Designing a minibinder against HapK

The target is the bacterial REDY-like protein HapK.

Target sequence: MPIVRFVFAALKPGVSAADYERFEREVDYVTAARLKTIVSYRTHRITETGAGLSGGPWDYVERIEVTDRAAYEVELALAGKELIDELYEKYLDKSKTVSVWSELVEP

Starting binder sequence: MDEEADLRELLEMIEEAKNGKHTASQLRRHRERVDELEAEFREHNDGGSASDDYVMFAFKSARRLFERAAKRLER

A model of the two together, with the target as the first chain:
Amino acid sequence: MPIVRFVFAALKPGVSAADYERFEREVDYVTAARLKTIVSYRTHRITETGAGLSGGPWDYVERIEVTDRAAYEVELALAGKELIDELYEKYLDKSKTVSVWSELVEP
Amino acid sequence: MDEEADLRELLEMIEEAKNGKHTASQLRRHRERVDELEAEFREHNDGGSASDDYVMFAFKSARRLFERAAKRLER
Repeated sequence: MPIVRFVFAALKPGVSAADYERFEREVDYVTAARLKTIVSYRTHRITETGAGLSGGPWDYVERIEVTDRAAYEVELALAGKELIDELYEKYLDKSKTVSVWSELVEP
Repeated sequence: MDEEADLRELLEMIEEAKNGKHTASQLRRHRERVDELEAEFREHNDGGSASDDYVMFAFKSARRLFERAAKRLER
């Protein structure tokens, strides 16, 4: 069964989408590819809200599939300290960014 | 440096628990070790950075893993 974390990310005011996406490609994706617990890591730019529903304050949604939640959280804390700090210092608004763990509702 | 080694120790404990050959007593000892590592981290960190929050969350997740695994074996 897939174990998936979704991150709903809000950019800090004034942050360039292109700069953040470059950081995602050059730092986040590269780092994620080296972690044993990450099966798949992709960031999606939110392009519009769904018709008839109010949008949230988020600019991106990230889907992170992992082999094990606890192992992933430890591996990320170990390997990603400087990356996490740079991410929230330069790019993301920590007060508006949220994440959830999920399980697939199988057909 | 101590933080890095502690997190590696924690990761090894998680991997061993996933491989499933522990008694409930050994898993409770792992949970106690998590508490010790967390206390040590709190003594050496003022908090406030995003990465510190991620470390604290990793301790909480590991503790929950070991607690649930130990309880499962006691039933």

All structures and binding outcomes here are computational predictions, and none has been measured.

What does E3K + V55P, in the binder's first and third helices, do to the starting design?

Result: The variant scores level with the start, which remains the incumbent. K3 gives up E3's faint contact with target K81, while P55 sits closer to target A77 than valine did. Binder L7 and I14 lose touch with target V74, and binder Y54 loses its hydrogen bond to target Y88. New contacts, from binder Y54 to target A77 and binder S61 to target R69, may compensate.

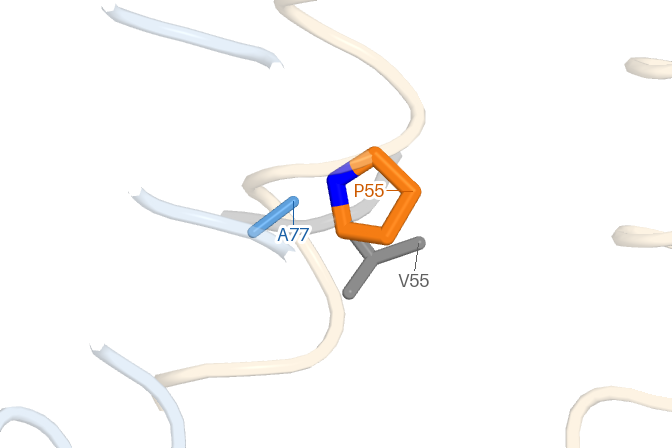
V55P beside target A77, with the old side chain in gray, the new one in orange and target residues in blue. Each close-up shows one of several predicted models, with close polar atoms joined by dashes; some don't hold up in repeat predictions, and the text doesn't count them.

How does F57Q, in the third helix, compare?

Result: It is a better predicted binder and becomes the incumbent. F57 lay against target E73, whereas Q57 only brushes E73 and R69. Since contact decreases, a plausible explanation is that a polar amide suits these charged neighbors better than a hydrophobic ring does.

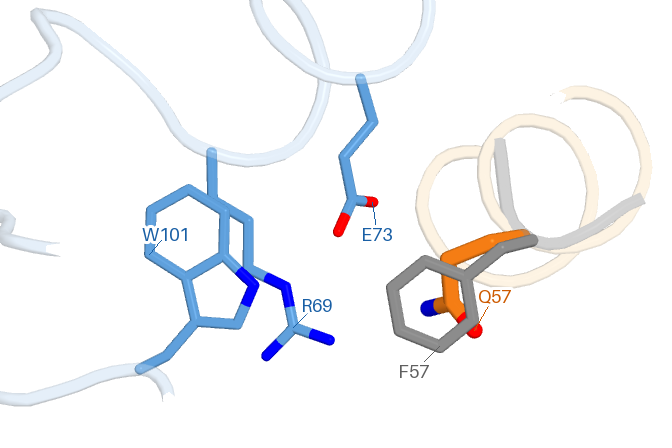
F57Q with target R69, E73 and W101.

What happens with L11Y + S61N, in the first and third helices?

Result: The variant scores below the incumbent and is dropped. Y11 keeps leucine's contacts with target A71 and V74 and also reaches E75. N61 still hydrogen-bonds to target E73, but leans on that residue and leaves A70, which serine touched. The bulkier ring or the lost A70 contact could be responsible.

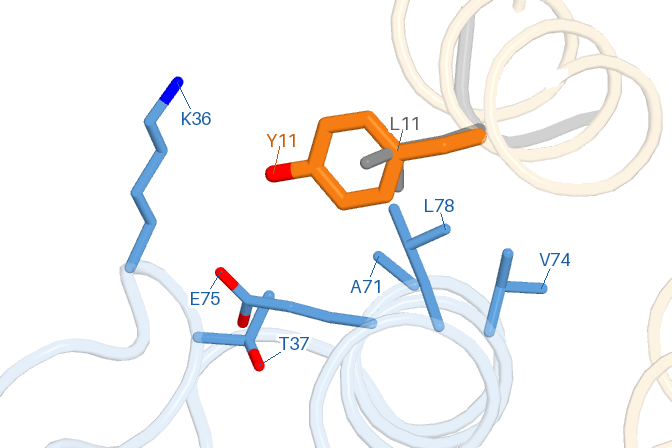
L11Y with target K36, T37, A71, V74, E75 and L78.

What about I14V + Y54F, which trims a side chain in each of those helices?

Result: Predicted binding is about the same, so the incumbent stays. The shorter V14 still meets target A70 and A71 but no longer V74. F54 keeps tyrosine's place against target L76, I84 and Y88, without the hydroxyl that bonded to Y88. This suggests that the ring matters more than its hydrogen bond.

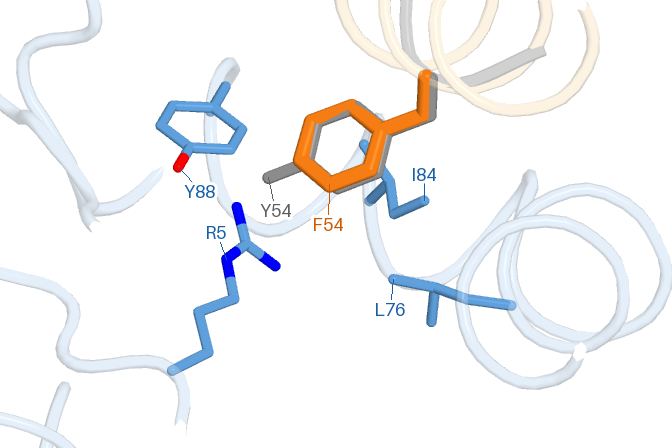
Y54F with target R5, L76, I84 and Y88.

Does H30Y, in the second helix, make a difference?

Result: The variant ties with the incumbent and is not kept. Neither histidine nor tyrosine makes lasting contact with the target here, which fits the neutral outcome. Binder K18 loses its contact with target D68 at no apparent cost.

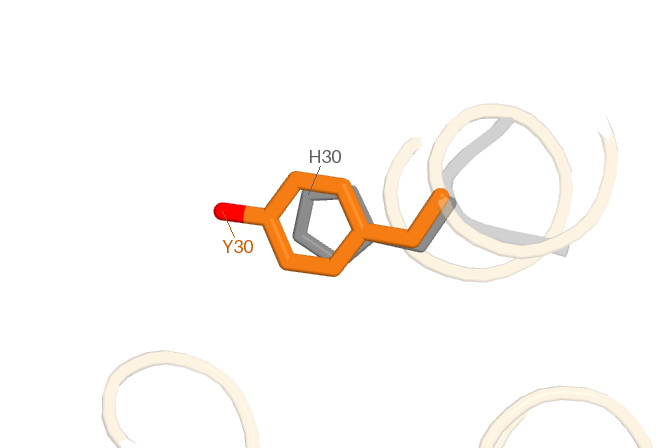
H30Y, with no target residue near enough to be drawn.

How does the binder fare with S49N + V55Y, in the loop before the third helix and in the helix itself?

Result: This is a poorer predicted binder, and both changes are discarded. N49 rests on target D85 and Y55 on target A77, where the old residues made only glancing contact. However, binder D52 loses its salt bridge to target K81, and binder A58 parts from target E73. The larger side chains may gain their contacts by displacing their neighbors.

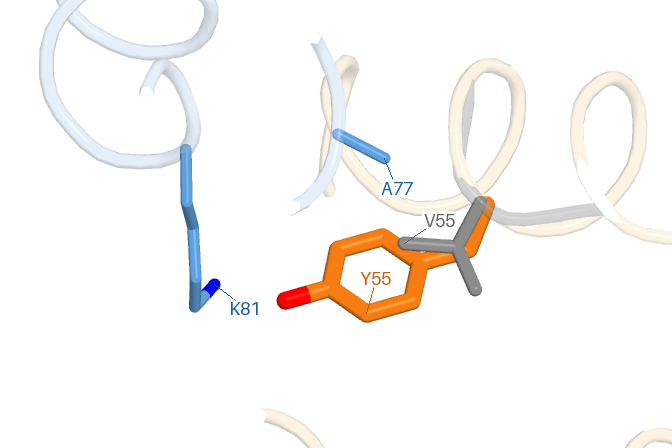
V55Y with target A77 and K81.

What does S49R + A58Y do in the same loop and helix?

Result: It scores far below the incumbent, which stays. R49 forms a salt bridge with target D85 but brings its positive charge close to target K81. Y58 keeps alanine's contact with target E73 and trades V74 for A77. Binder S51 loses its hydrogen bond to K81, while binder I14 and S61 lose target V74 and A70, respectively. Charge repulsion, crowding by the ring, or both could explain the drop.

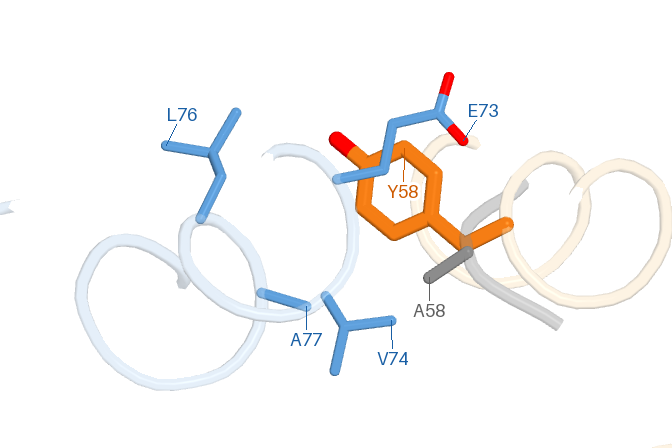
A58Y with target E73, V74, L76 and A77.

What is the effect of R8S, in the first helix?

Result: Predicted binding holds steady, and the change is not adopted. Arginine's long side chain lay along target L78, which serine hardly reaches. That contact appears to be dispensable.

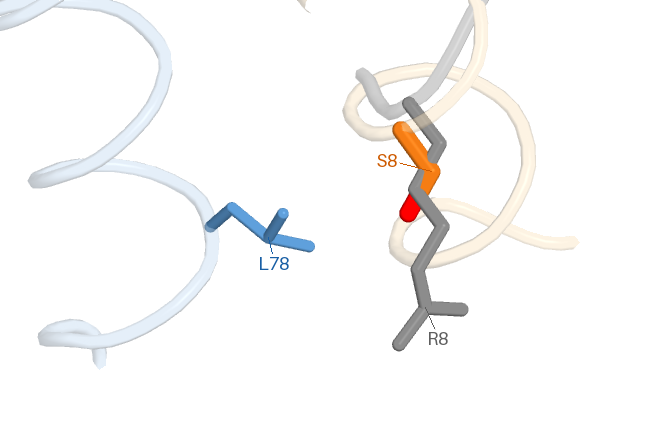
R8S with target L78.

How does L10A + L11V, at adjacent positions in the first helix, turn out?

Result: The variant is a much poorer predicted binder and is set aside. Both leucines touched target V74. A10 no longer reaches the target, and V11 keeps V74 but loses A71. Further along the helix in both directions, binder E4, I14 and K18 lose target L78, A71 and D68, respectively. Shrinking this hydrophobic pair probably loosens the helix's fit, although the two changes cannot be separated here.

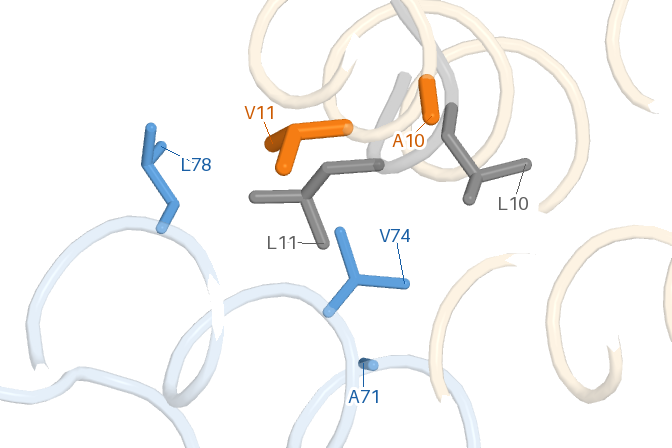
L10A and L11V with target A71, V74 and L78.

And I14V + K18I, further along the first helix?

Result: This variant scores above the incumbent and replaces it, so both changes join F57Q. V14 holds target A70 and A71 while releasing V74, and I18 lies against target D68 as lysine did. Binder L11 shifts from target A71 to E75. I14V brought no gain when paired with Y54F, which points toward K18I without isolating it. The contacts do not clearly explain the improvement.

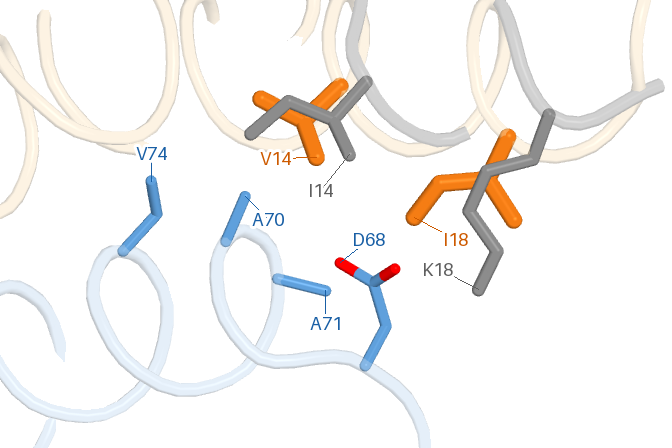
I14V and K18I with target D68, A70, A71 and V74.

What follows from R8Y + A58W, which puts aromatic rings in the first and third helices?

Result: It falls far below the incumbent and is rejected. R8 touched target L78 and A58 touched target V74, but the variant's placement on the target is too uncertain to assign new contacts. Both variants with a large ring at position 58 fare very poorly, suggesting limited room there, though each carries another change.

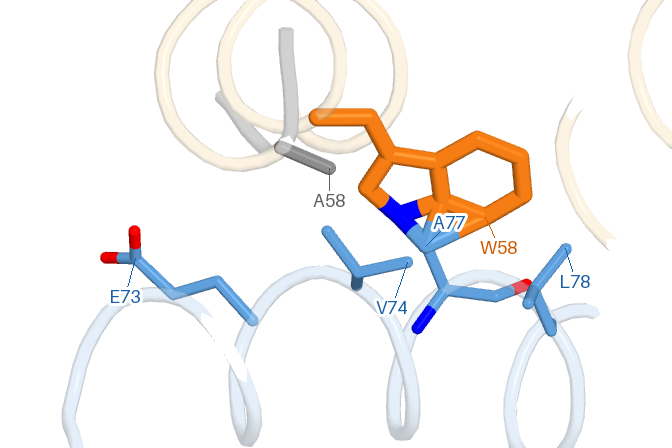
A58W with target E73, V74, A77 and L78.

How does A50N + Q57F, in the third helix, compare?

Result: The pair makes a poorer predicted binder, leaving the incumbent in place. N50 keeps alanine's backbone hydrogen bond to target D85 and its contacts with Y88 and K94, and adds a hydrogen bond to K94. F57 only skims target E73, which Q57 rests against in the incumbent. The return of phenylalanine is the likelier cause, since replacing it helped earlier, but N50 is not tested alone.

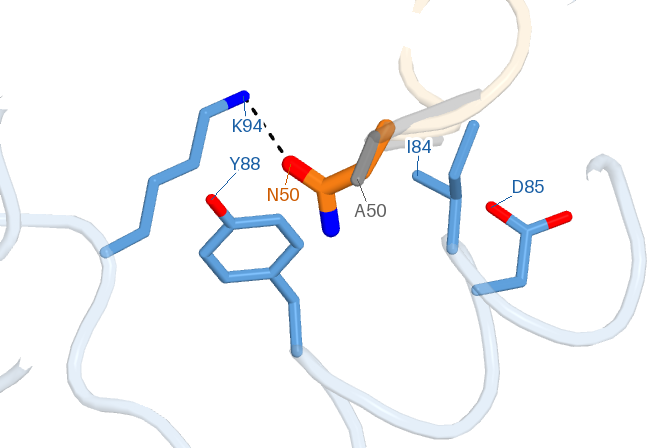
A50N with target I84, D85, Y88 and K94.

What does E4D + E43R, in the first and second helices, do?

Result: The variant scores on a par with the incumbent and is not carried forward. D4 keeps glutamate's contact with target L78 and gains a salt bridge to K81. Meanwhile, binder S51 and D52 lose their hydrogen bond and salt bridge to that lysine, so K81 may simply be exchanging partners. Position 43 stays clear of the target with either charge.

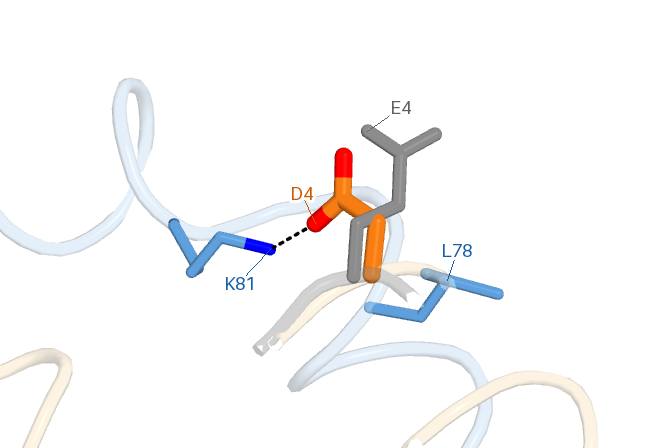
E4D with target L78 and K81.

What happens with Q57S + R64G, both in the third helix?

Result: There is no clear difference in predicted binding, and the incumbent stands. S57 hydrogen-bonds to target E73, where glutamine simply made contact, consistent with a polar residue suiting this spot. G64 removes a positive charge near target R69, and binder Y54 gains a hydrogen bond to target R5. Glycine's tendency to destabilize helices might offset these apparent benefits.

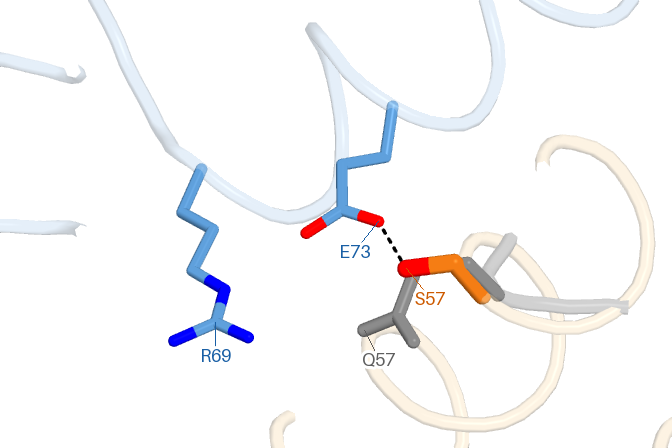
Q57S with target R69 and E73.

Does L65M, later in the third helix, matter?

Result: It scores about even with the incumbent, so leucine stays. Methionine covers target A70 as leucine did, and binder L11 regains target A71. Either hydrophobic side chain seems adequate.

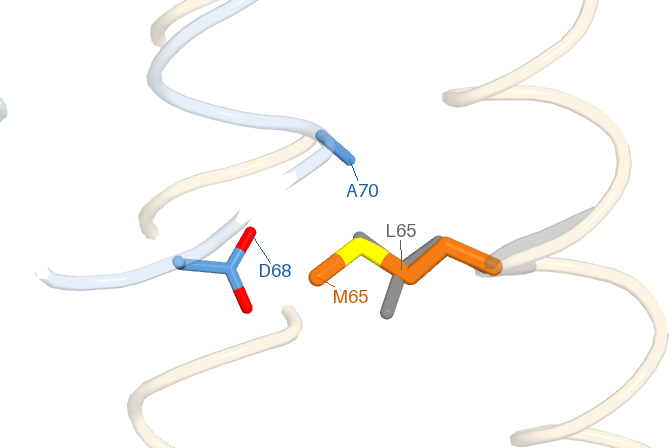
L65M with target D68 and A70.

What about L10S, in the first helix?

Result: This is a far poorer predicted binder, and the incumbent is retained. Serine loses leucine's contact with target V74. Binder V14 also comes away from target A70 and A71, and binder I18 from target D68. New contacts, including a salt bridge from binder R68 to target D68, do not make up for the change. Together with the L10A variant, this suggests that a sizeable hydrophobic residue here seats the first helix.

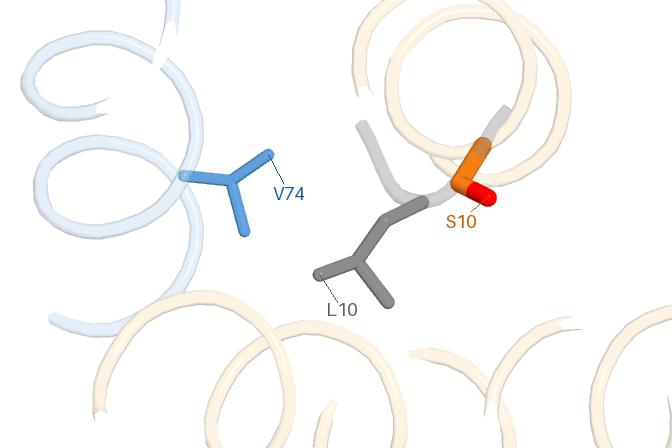
L10S with target V74.

The best design overall carries I14V + K18I + F57Q. It scores far above the start, and its interface is predicted with confidence.

Final binder sequence: MDEEADLRELLEMVEEAINGKHTASQLRRHRERVDELEAEFREHNDGGSASDDYVMQAFKSARRLFERAAKRLER

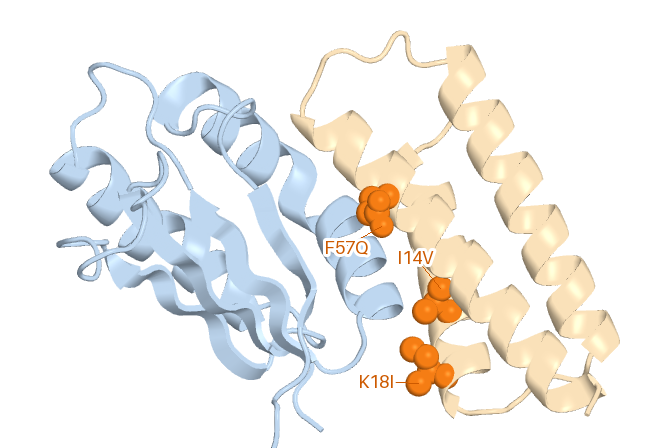
The whole final complex, with the target in pale blue, the binder in pale orange and side chains that differ from the start as orange spheres.

The predictions favor a binder whose first helix lays hydrophobic side chains along target A70, A71, V74, A77 and L78. Binder L10 has the clearest support, with L7 and L11 alongside it, and V14 with I18 is the preferred pairing toward target D68. Positions 8, 30 and 43 appear tolerant of the substitutions that scored level.

On the third helix, the favored arrangement has an aromatic ring at 54 against target L76, I84 and Y88, a polar residue at 57 beside target E73, small residues at 58 and 61, and leucine or methionine at 65 over target A70. Binder A50, S51, D52 and D53 supply hydrogen bonds and salt bridges to target D85, K81 and K94, although their individual worth is untested.

The predictions argue most directly against shrinking L10 and against phenylalanine at 57. With less certainty, because the changes came in pairs, they also discourage large rings at 11, 55 and 58 and larger residues at 49. An added hydrogen bond or salt bridge does not reliably improve predicted binding to this target.